Scientist: This site on the Fe-S protein assembly chaperone HscA, from Alphaproteobacteria, mixes exposed hydrophobic side chains with acids and bases. How does a binder cover the greasy parts while accommodating the charges?

The target is: MLAVSAEERTTGVAQRIEVKPSYGLSHDDMADMLYDSLEYAEADVTQRLLVEARVEARRNLLALEAALANDGSLLAAAERATLDAARSHLEAAVSGEDRDAINAAAEALEGLSKPFAERRMDRGIREALAGLSVGELESRVGE

The starting minibinder is: SISDEELEEIVEKKSEKKLEKYFKKGLKKAKKSGDIEDLVEAMRELYYVLMNEFAKLVENDYQKNFLAEVIHELIINFIKSQ

The two are predicted to dock like this:
């Protein structure tokens, strides 16, 4: 049998299906084999997009977790609770199989986290400038 | 899609003139008013200008957050280098 290597299906789809006319395959048999290959390719793309969405969401969750650990004091208790609920919702979606649910939860979290990101930026700017306000800015600006 | 490293490199290279322009503008205003808050405001304005400028390079929420962190760090490092 030279047409298909079944052992390669779980690790990738690098194997090409070869069909030899000497086996008397009908037009319908060749169409069925082509259809199966196309269906497998579509399922593979769907799985790749789901995995990509999970990876992106997990990276986002990690970055937000670090920001909360460093700058959580910028949020009122009610704001923190709202953000934590949105984080938990996204974490639950990531564990599921629904890419659209992951994307919707991620978008909701992004919207709710935007004020937090803005406050972090503002504080960082103020702190950097405060460290330079003791006459150093005047000497550096000269012209 | 663009890699994290490519995005960071583009942002750093294409932001140099605006960093100097907005810092100089904000500092000039702060010297006139006697209030460093005018410089803070100019740097905050720059952040949003850069976010808008590079928005088309990002395709998803992870890349948006990465862009925000890159721009944030770039502005902070620029201020500290002055």
């Amino acid at each position: 049998m030279l047409a298909v290597s079944a052992e390669e299906r779980t690790t990738g789809v690098a194997q090409r299906i070869e069909v030899k006319p000497s086996y008397g395959l009908s037009h319908d048999d060749m169409a069925d084999m082509l259809y199966d290959s196309l269906e497998y390719a579509e399922a593979d793309v769907t799985q790749r997009l789901l995995v990509e969405a999970r990876v992106e969401a997990r990276r986002n969750l990690l970055a937000l977790e670090a920001a909360l650990a460093n700058d959580g004091s910028l949020l009122a208790a009610a704001e923190r609770a709202t953000l934590d609920a949105a984080r938990s919702h996204l974490e639950a979606a990531v564990s599921g199989e629904d890419r659209d649910a992951i994307n919707a939860a991620a978008e909701a979290l992004e919207g709710l986290s935007k004020p937090f990101a803005e406050r972090r930026m503002d504080r960082g700017i103020r702190e950097a400038l405060a460290g330079l306000s003791v006459g150093e800015l005047e000497s550096r600006v000269g012209e | 899609s663009i890699s994290d490293e490519e995005l960071e490199e583009i942002v750093e290279k294409k932001s140099e003139k605006k960093l100097e322009k907005y810092f100089k503008k904000g500092l000039k205003k702060a010297k006139k008013s006697g209030d460093i808050e005018d410089l803070v405001e100019a740097m905050r304005e720059l952040y949003y200008v850069l976010m808008n400028e590079f928005a088309k390079l990002v395709e998803n929420d992870y890349q948006k957050n990465f862009l925000a962190e890159v721009i944030h760090e770039l502005i902070i490092n620029f201020i500290k280098s002055q």

Colleague: All structures and binding outcomes here come from computation rather than measurement. The binder initially uses mainly its second and third helices. Its L39, V40, M43, Y47, I76 and I79 cover a target strip that includes M121, I125 and L129, while its E37 and R44 form salt bridges with target R126 and D122. Each round makes replacements in the working design, the best binder so far.

Scientist: What does L27M do in the first helix?

Colleague: Predicted stability is about the same. Methionine keeps leucine's contact with target V141 and also reaches L137, but the extra packing brings no clear benefit, so leucine stays.

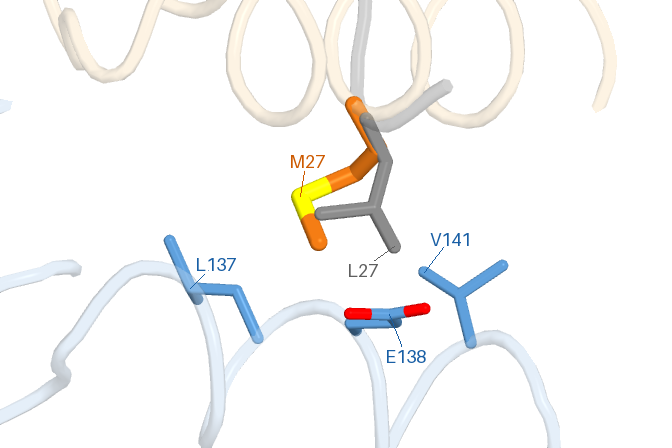
L27M beside target L137, E138 and V141, with the old side chain gray, the new one orange and target residues blue. These views use one predicted model apiece and draw its polar contacts as dashes; the discussion ignores those that don't recur across predictions.

Scientist: And E37D with I75Y?

Colleague: The pair is predicted to destabilize the complex greatly, leaving no reliable binding arrangement. It shortens the acid paired with target R126 and adds bulk where binder I75 has no steady contact. Either could be responsible.

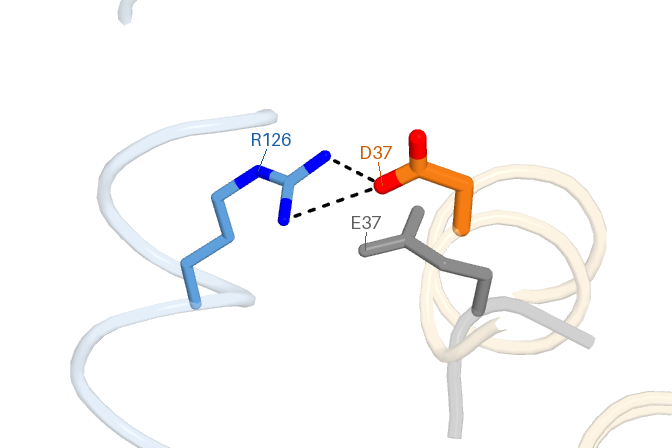
E37D beside target R126.

Scientist: What about D61R, in the third helix?

Colleague: It is predicted to stabilize the complex. Aspartate sits near another negative charge, target E110. Arginine instead forms salt bridges with target E107 and E110 and lies against A106. Relief of repulsion probably helps, and D61R enters the working design.

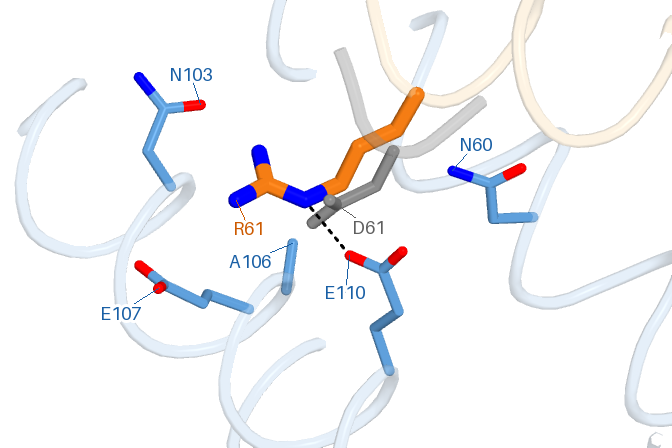
D61R among target N60, N103, A106, E107 and E110.

Scientist: How do F23Y, L27W, K31R and I76Q fare?

Colleague: Together they are predicted to destabilize the complex and are dropped. Binder I76 covers target G124, I125 and A128, whereas polar glutamine meets only G124. Salt bridges from binder positions 31 and 61 to target E138 and E107 also disappear, so the cause may be shared.

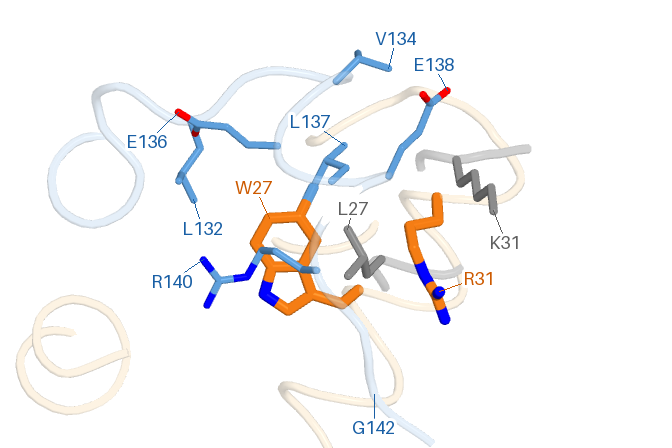
L27W and K31R near target L132, L137 and E138.

Scientist: What happens with R44A and N60I?

Colleague: They are predicted to destabilize the complex severely, and the binder's placement becomes uncertain. Alanine cannot reproduce arginine's salt bridge with target D122, a plausible cause, although the binder loop beside target E56 changes too.

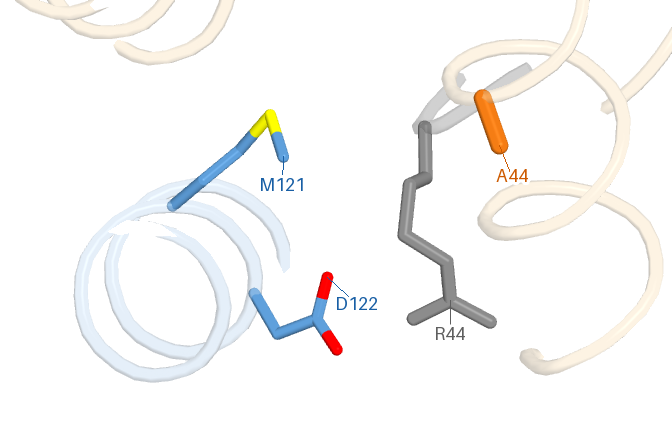
R44A, overlaid on the earlier design's pose, near target M121 and D122.

Scientist: And L27M, I36V, R44Q and N60F?

Colleague: This round is also predicted to destabilize the complex greatly, with no trustworthy pose. Again binder position 44 loses its charge while binder position 60 turns hydrophobic, so those explanations remain entangled. Neither set is kept.

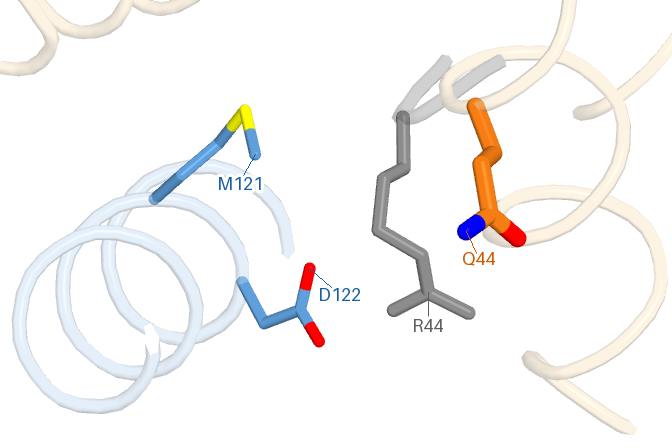
R44Q, overlaid on the earlier design's pose, near target M121 and D122.

Scientist: What about E37D with Y47F?

Colleague: Predicted stability hardly moves, and neither is adopted. Aspartate still pairs with target R126, and phenylalanine covers target M121 without tyrosine's hydroxyl. Tolerance of E37D here points suspicion toward I75Y in the earlier pair.

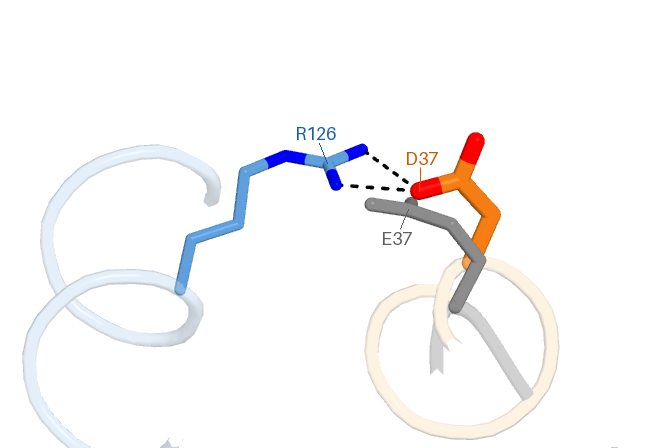
E37D next to target R126.

Scientist: How about E12K and N65I?

Colleague: The complex is predicted to be about as stable, so the working design stands. Binder position 12 has no steady contact either way. At 65, a hydrogen bond to target N60 gives way to packing, suggesting that bond is replaceable.

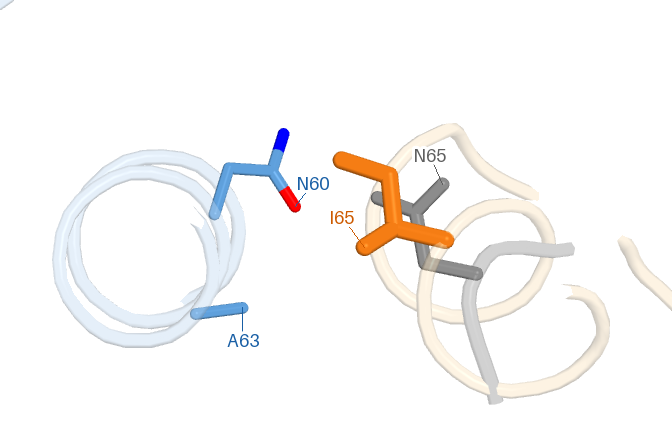
N65I near target N60 and A63.

Scientist: What comes of L27M with Y48D?

Colleague: There is little predicted change, and both are left behind. Methionine retains contact with target L137. Aspartate loses tyrosine's hydrogen bond to target E118 and its packing against M121; the contacts don't explain why that costs so little.

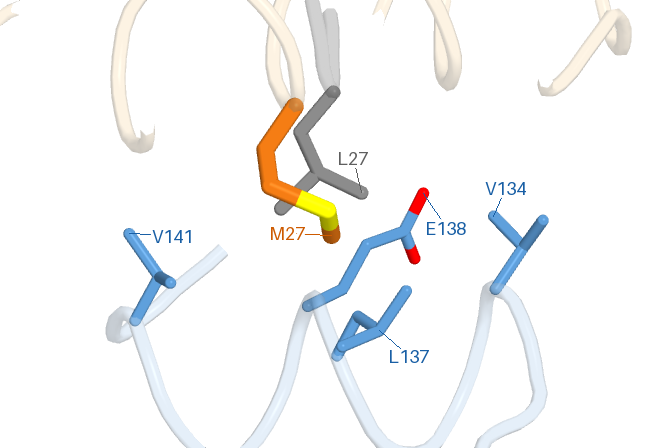
L27M near target V134, L137, E138 and V141.

Scientist: And F23M alone?

Colleague: It is neutral in the prediction. Phenylalanine only grazes target L137, and methionine merely brushes target V141, so neither seems to contribute much. Phenylalanine stays.

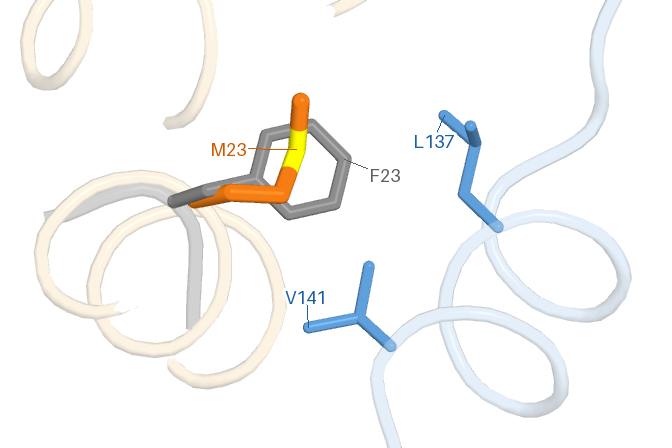
F23M near target L137 and V141.

Scientist: What do L27K, V40I, R61D and Y62R do?

Colleague: They are predicted to destabilize the complex sharply and are discarded. Without a dependable pose, causes are tentative, but R61D returns an acid to the vicinity of target E107 and E110, while Y62R puts a positive charge where tyrosine rests on target R59. Both could create repulsion.

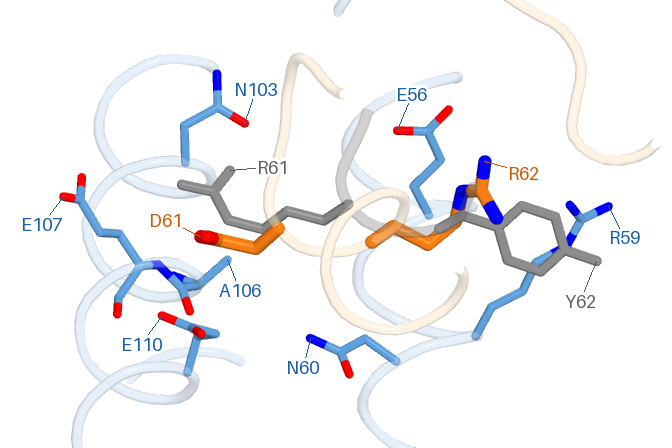
R61D and Y62R near target E56, R59, E107 and E110.

Scientist: How do K64R and H72N compare?

Colleague: This pair is predicted to stabilize the complex, and both carry forward. Arginine preserves lysine's salt bridge with target E110. Asparagine stays against target M121 but loses histidine's hydrogen bond to its backbone. These contacts offer no clear reason for the gain.

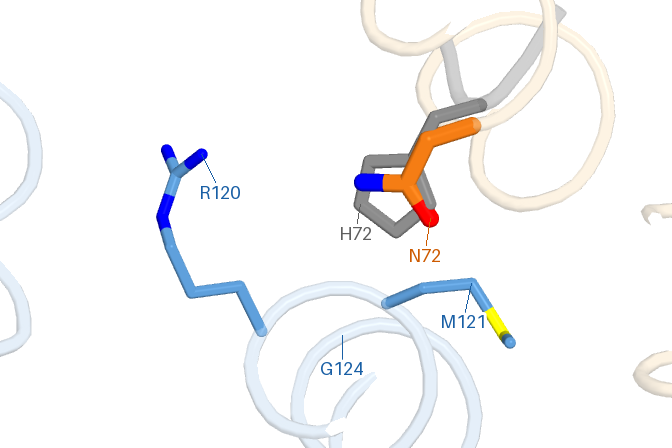
H72N near target R120, M121 and G124.

Scientist: What about K31E with R44K?

Colleague: They are predicted to stabilize the complex and join the working design. Binder position 31 gives up its salt bridge with target E138. Lysine at 44 keeps the bridge to target D122, lies against M121 and avoids arginine's close approach to target R126. Reduced repulsion may help, though neither replacement is tested alone.

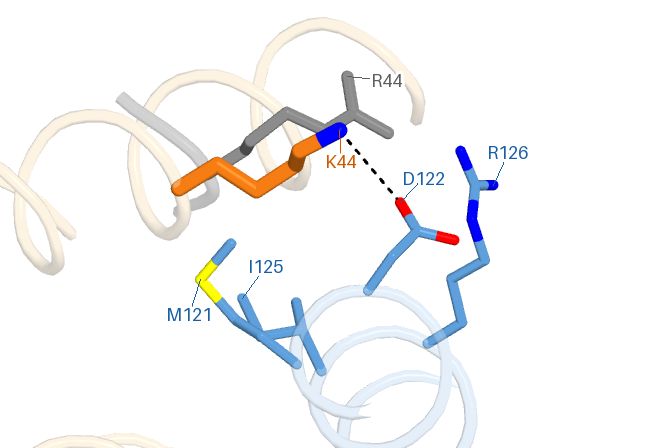
R44K among target M121, D122, I125 and R126.

Scientist: And Y47N with R61Q?

Colleague: Predicted stability holds level, and neither is retained. Asparagine still contacts target M121. Glutamine loses the salt bridge to target E110 but hydrogen-bonds to the backbone of target A106. Avoiding an acid at binder position 61 may therefore matter more than supplying a positive charge.

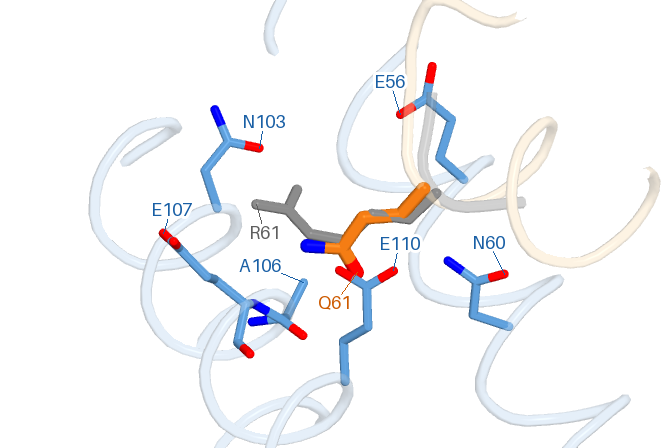
R61Q near target E56, A106, E107 and E110.

Scientist: What follows from K44R and Q82M?

Colleague: The combination is predicted to destabilize the complex and is set aside. Arginine still pairs with target D122, and the terminal methionine gains contacts with target R140 and V141, but binder Y48 loses its packing against target M121. This fits a preference for lysine at 44 without proving it.

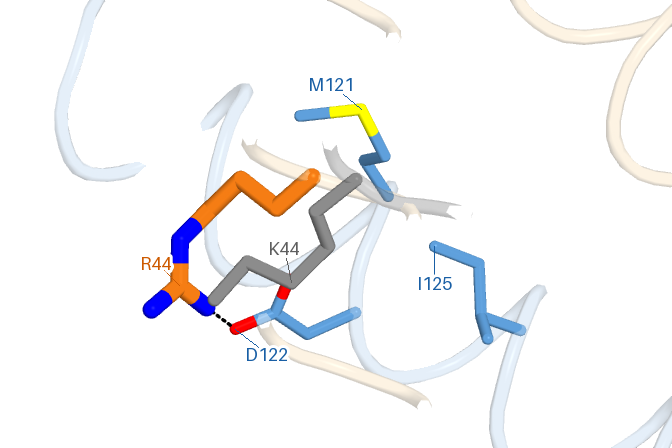
K44R beside target M121, D122 and I125.

Scientist: What does E41N do?

Colleague: It leaves predicted stability essentially unchanged. Neither side chain at this second-helix position steadily engages the target, and glutamate remains.

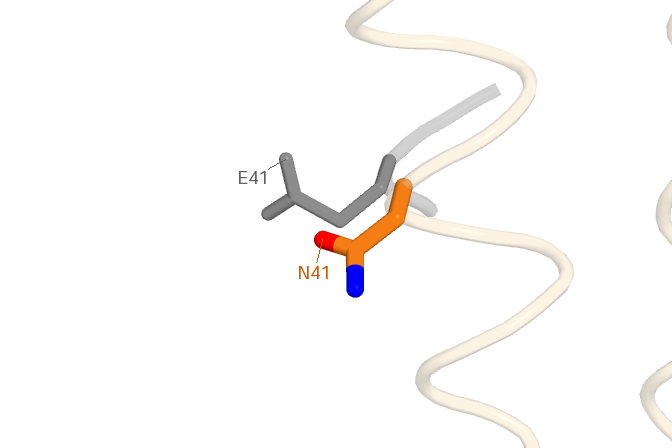
E41N, with no target residue close enough to draw.

Scientist: How about L27F, M43L, R61H and I75F?

Colleague: Their net predicted effect is negligible, so none is kept. Phenylalanine at 27 loses leucine's packing on target L137 and V141, while binder L43 and F75 both meet target I125. Histidine at 61 replaces the salt bridge to target E110 with a hydrogen bond. Gains and losses may cancel.

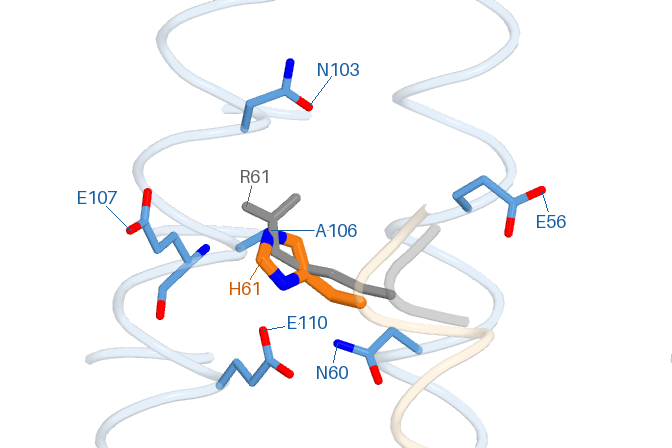
R61H near target E56, A106, E107 and E110.

Scientist: And L19I, A30Y, N60S and I76V?

Colleague: These are predicted to stabilize the complex, and all four are adopted. Tyrosine reaches target L137, where alanine has no steady contact, plausibly burying more hydrophobic surface. Serine only skims target E56, valine maintains contact with target G124, and binder position 19 stays off the interface. No single replacement can take the credit.

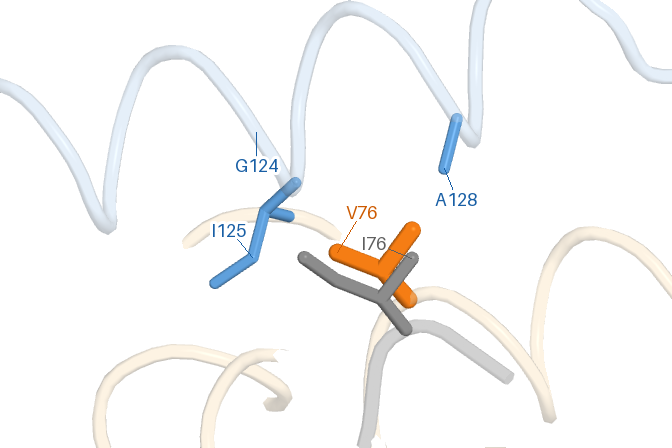
I76V near target G124, I125 and A128.

Scientist: What about E31D, E37Q, Y47F and E69R?

Colleague: The set is predicted to destabilize the complex and is rejected. E69R removes a salt bridge with target R120, E37Q reduces the bridge with target R126 to a hydrogen bond, and binder D31 sits near the like-charged target E138. Phenylalanine still covers target M121, so poorer charge matching is the likelier cause.

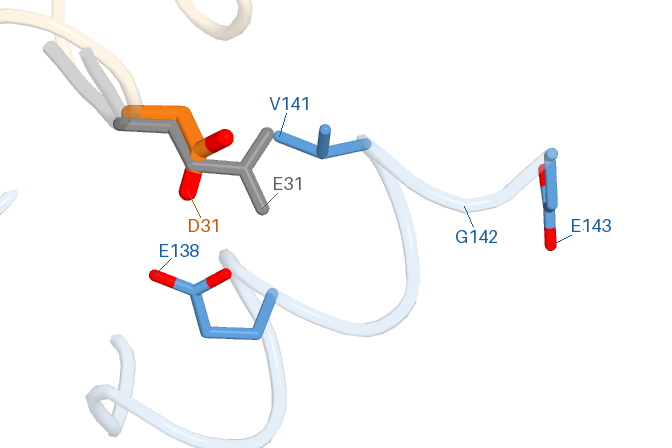
E31D near target E138, V141, G142 and E143.

Scientist: Which design is best overall?

Colleague: The one carrying L19I, A30Y, K31E, R44K, N60S, D61R, K64R, H72N and I76V. Together these are predicted to stabilize the complex greatly relative to the start, and the interface is modelled with confidence.

Its sequence is: SISDEELEEIVEKKSEKKIEKYFKKGLKKYEKSGDIEDLVEAMKELYYVLMNEFAKLVESRYQRNFLAEVINELIVNFIKSQ

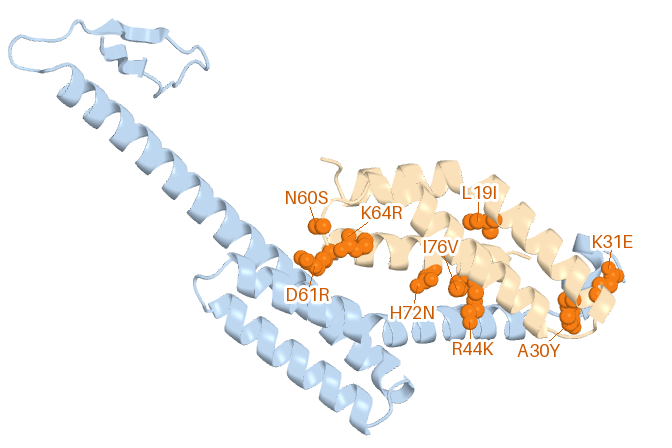
The whole final complex, with the target pale blue, the binder pale orange and side chains that differ from the start as orange spheres.

Scientist: So what does this target want from a binder?

Colleague: The predictions favor hydrophobic coverage bordered by matched charges. Binder L39, M43, Y47, V76 and I79 cover the target strip from M121 to L132, while binder L27 and Y30 meet target L137. Around that surface, they favor acids at binder 37 and 69 facing target R126 and R120, and bases at binder 44 and 64 facing target D122 and E110, probably with lysine at 44. Binder position 61 suits arginine, although glutamine and histidine, also hydrogen-bond donors, appear tolerated.

The clearest thing to avoid is an acid at binder 61. Combined replacements also caution against losing the charge at 44 while making 60 hydrophobic, and against arginine at 62, tyrosine at 75 or glutamine at 76, though their individual predicted costs remain unresolved.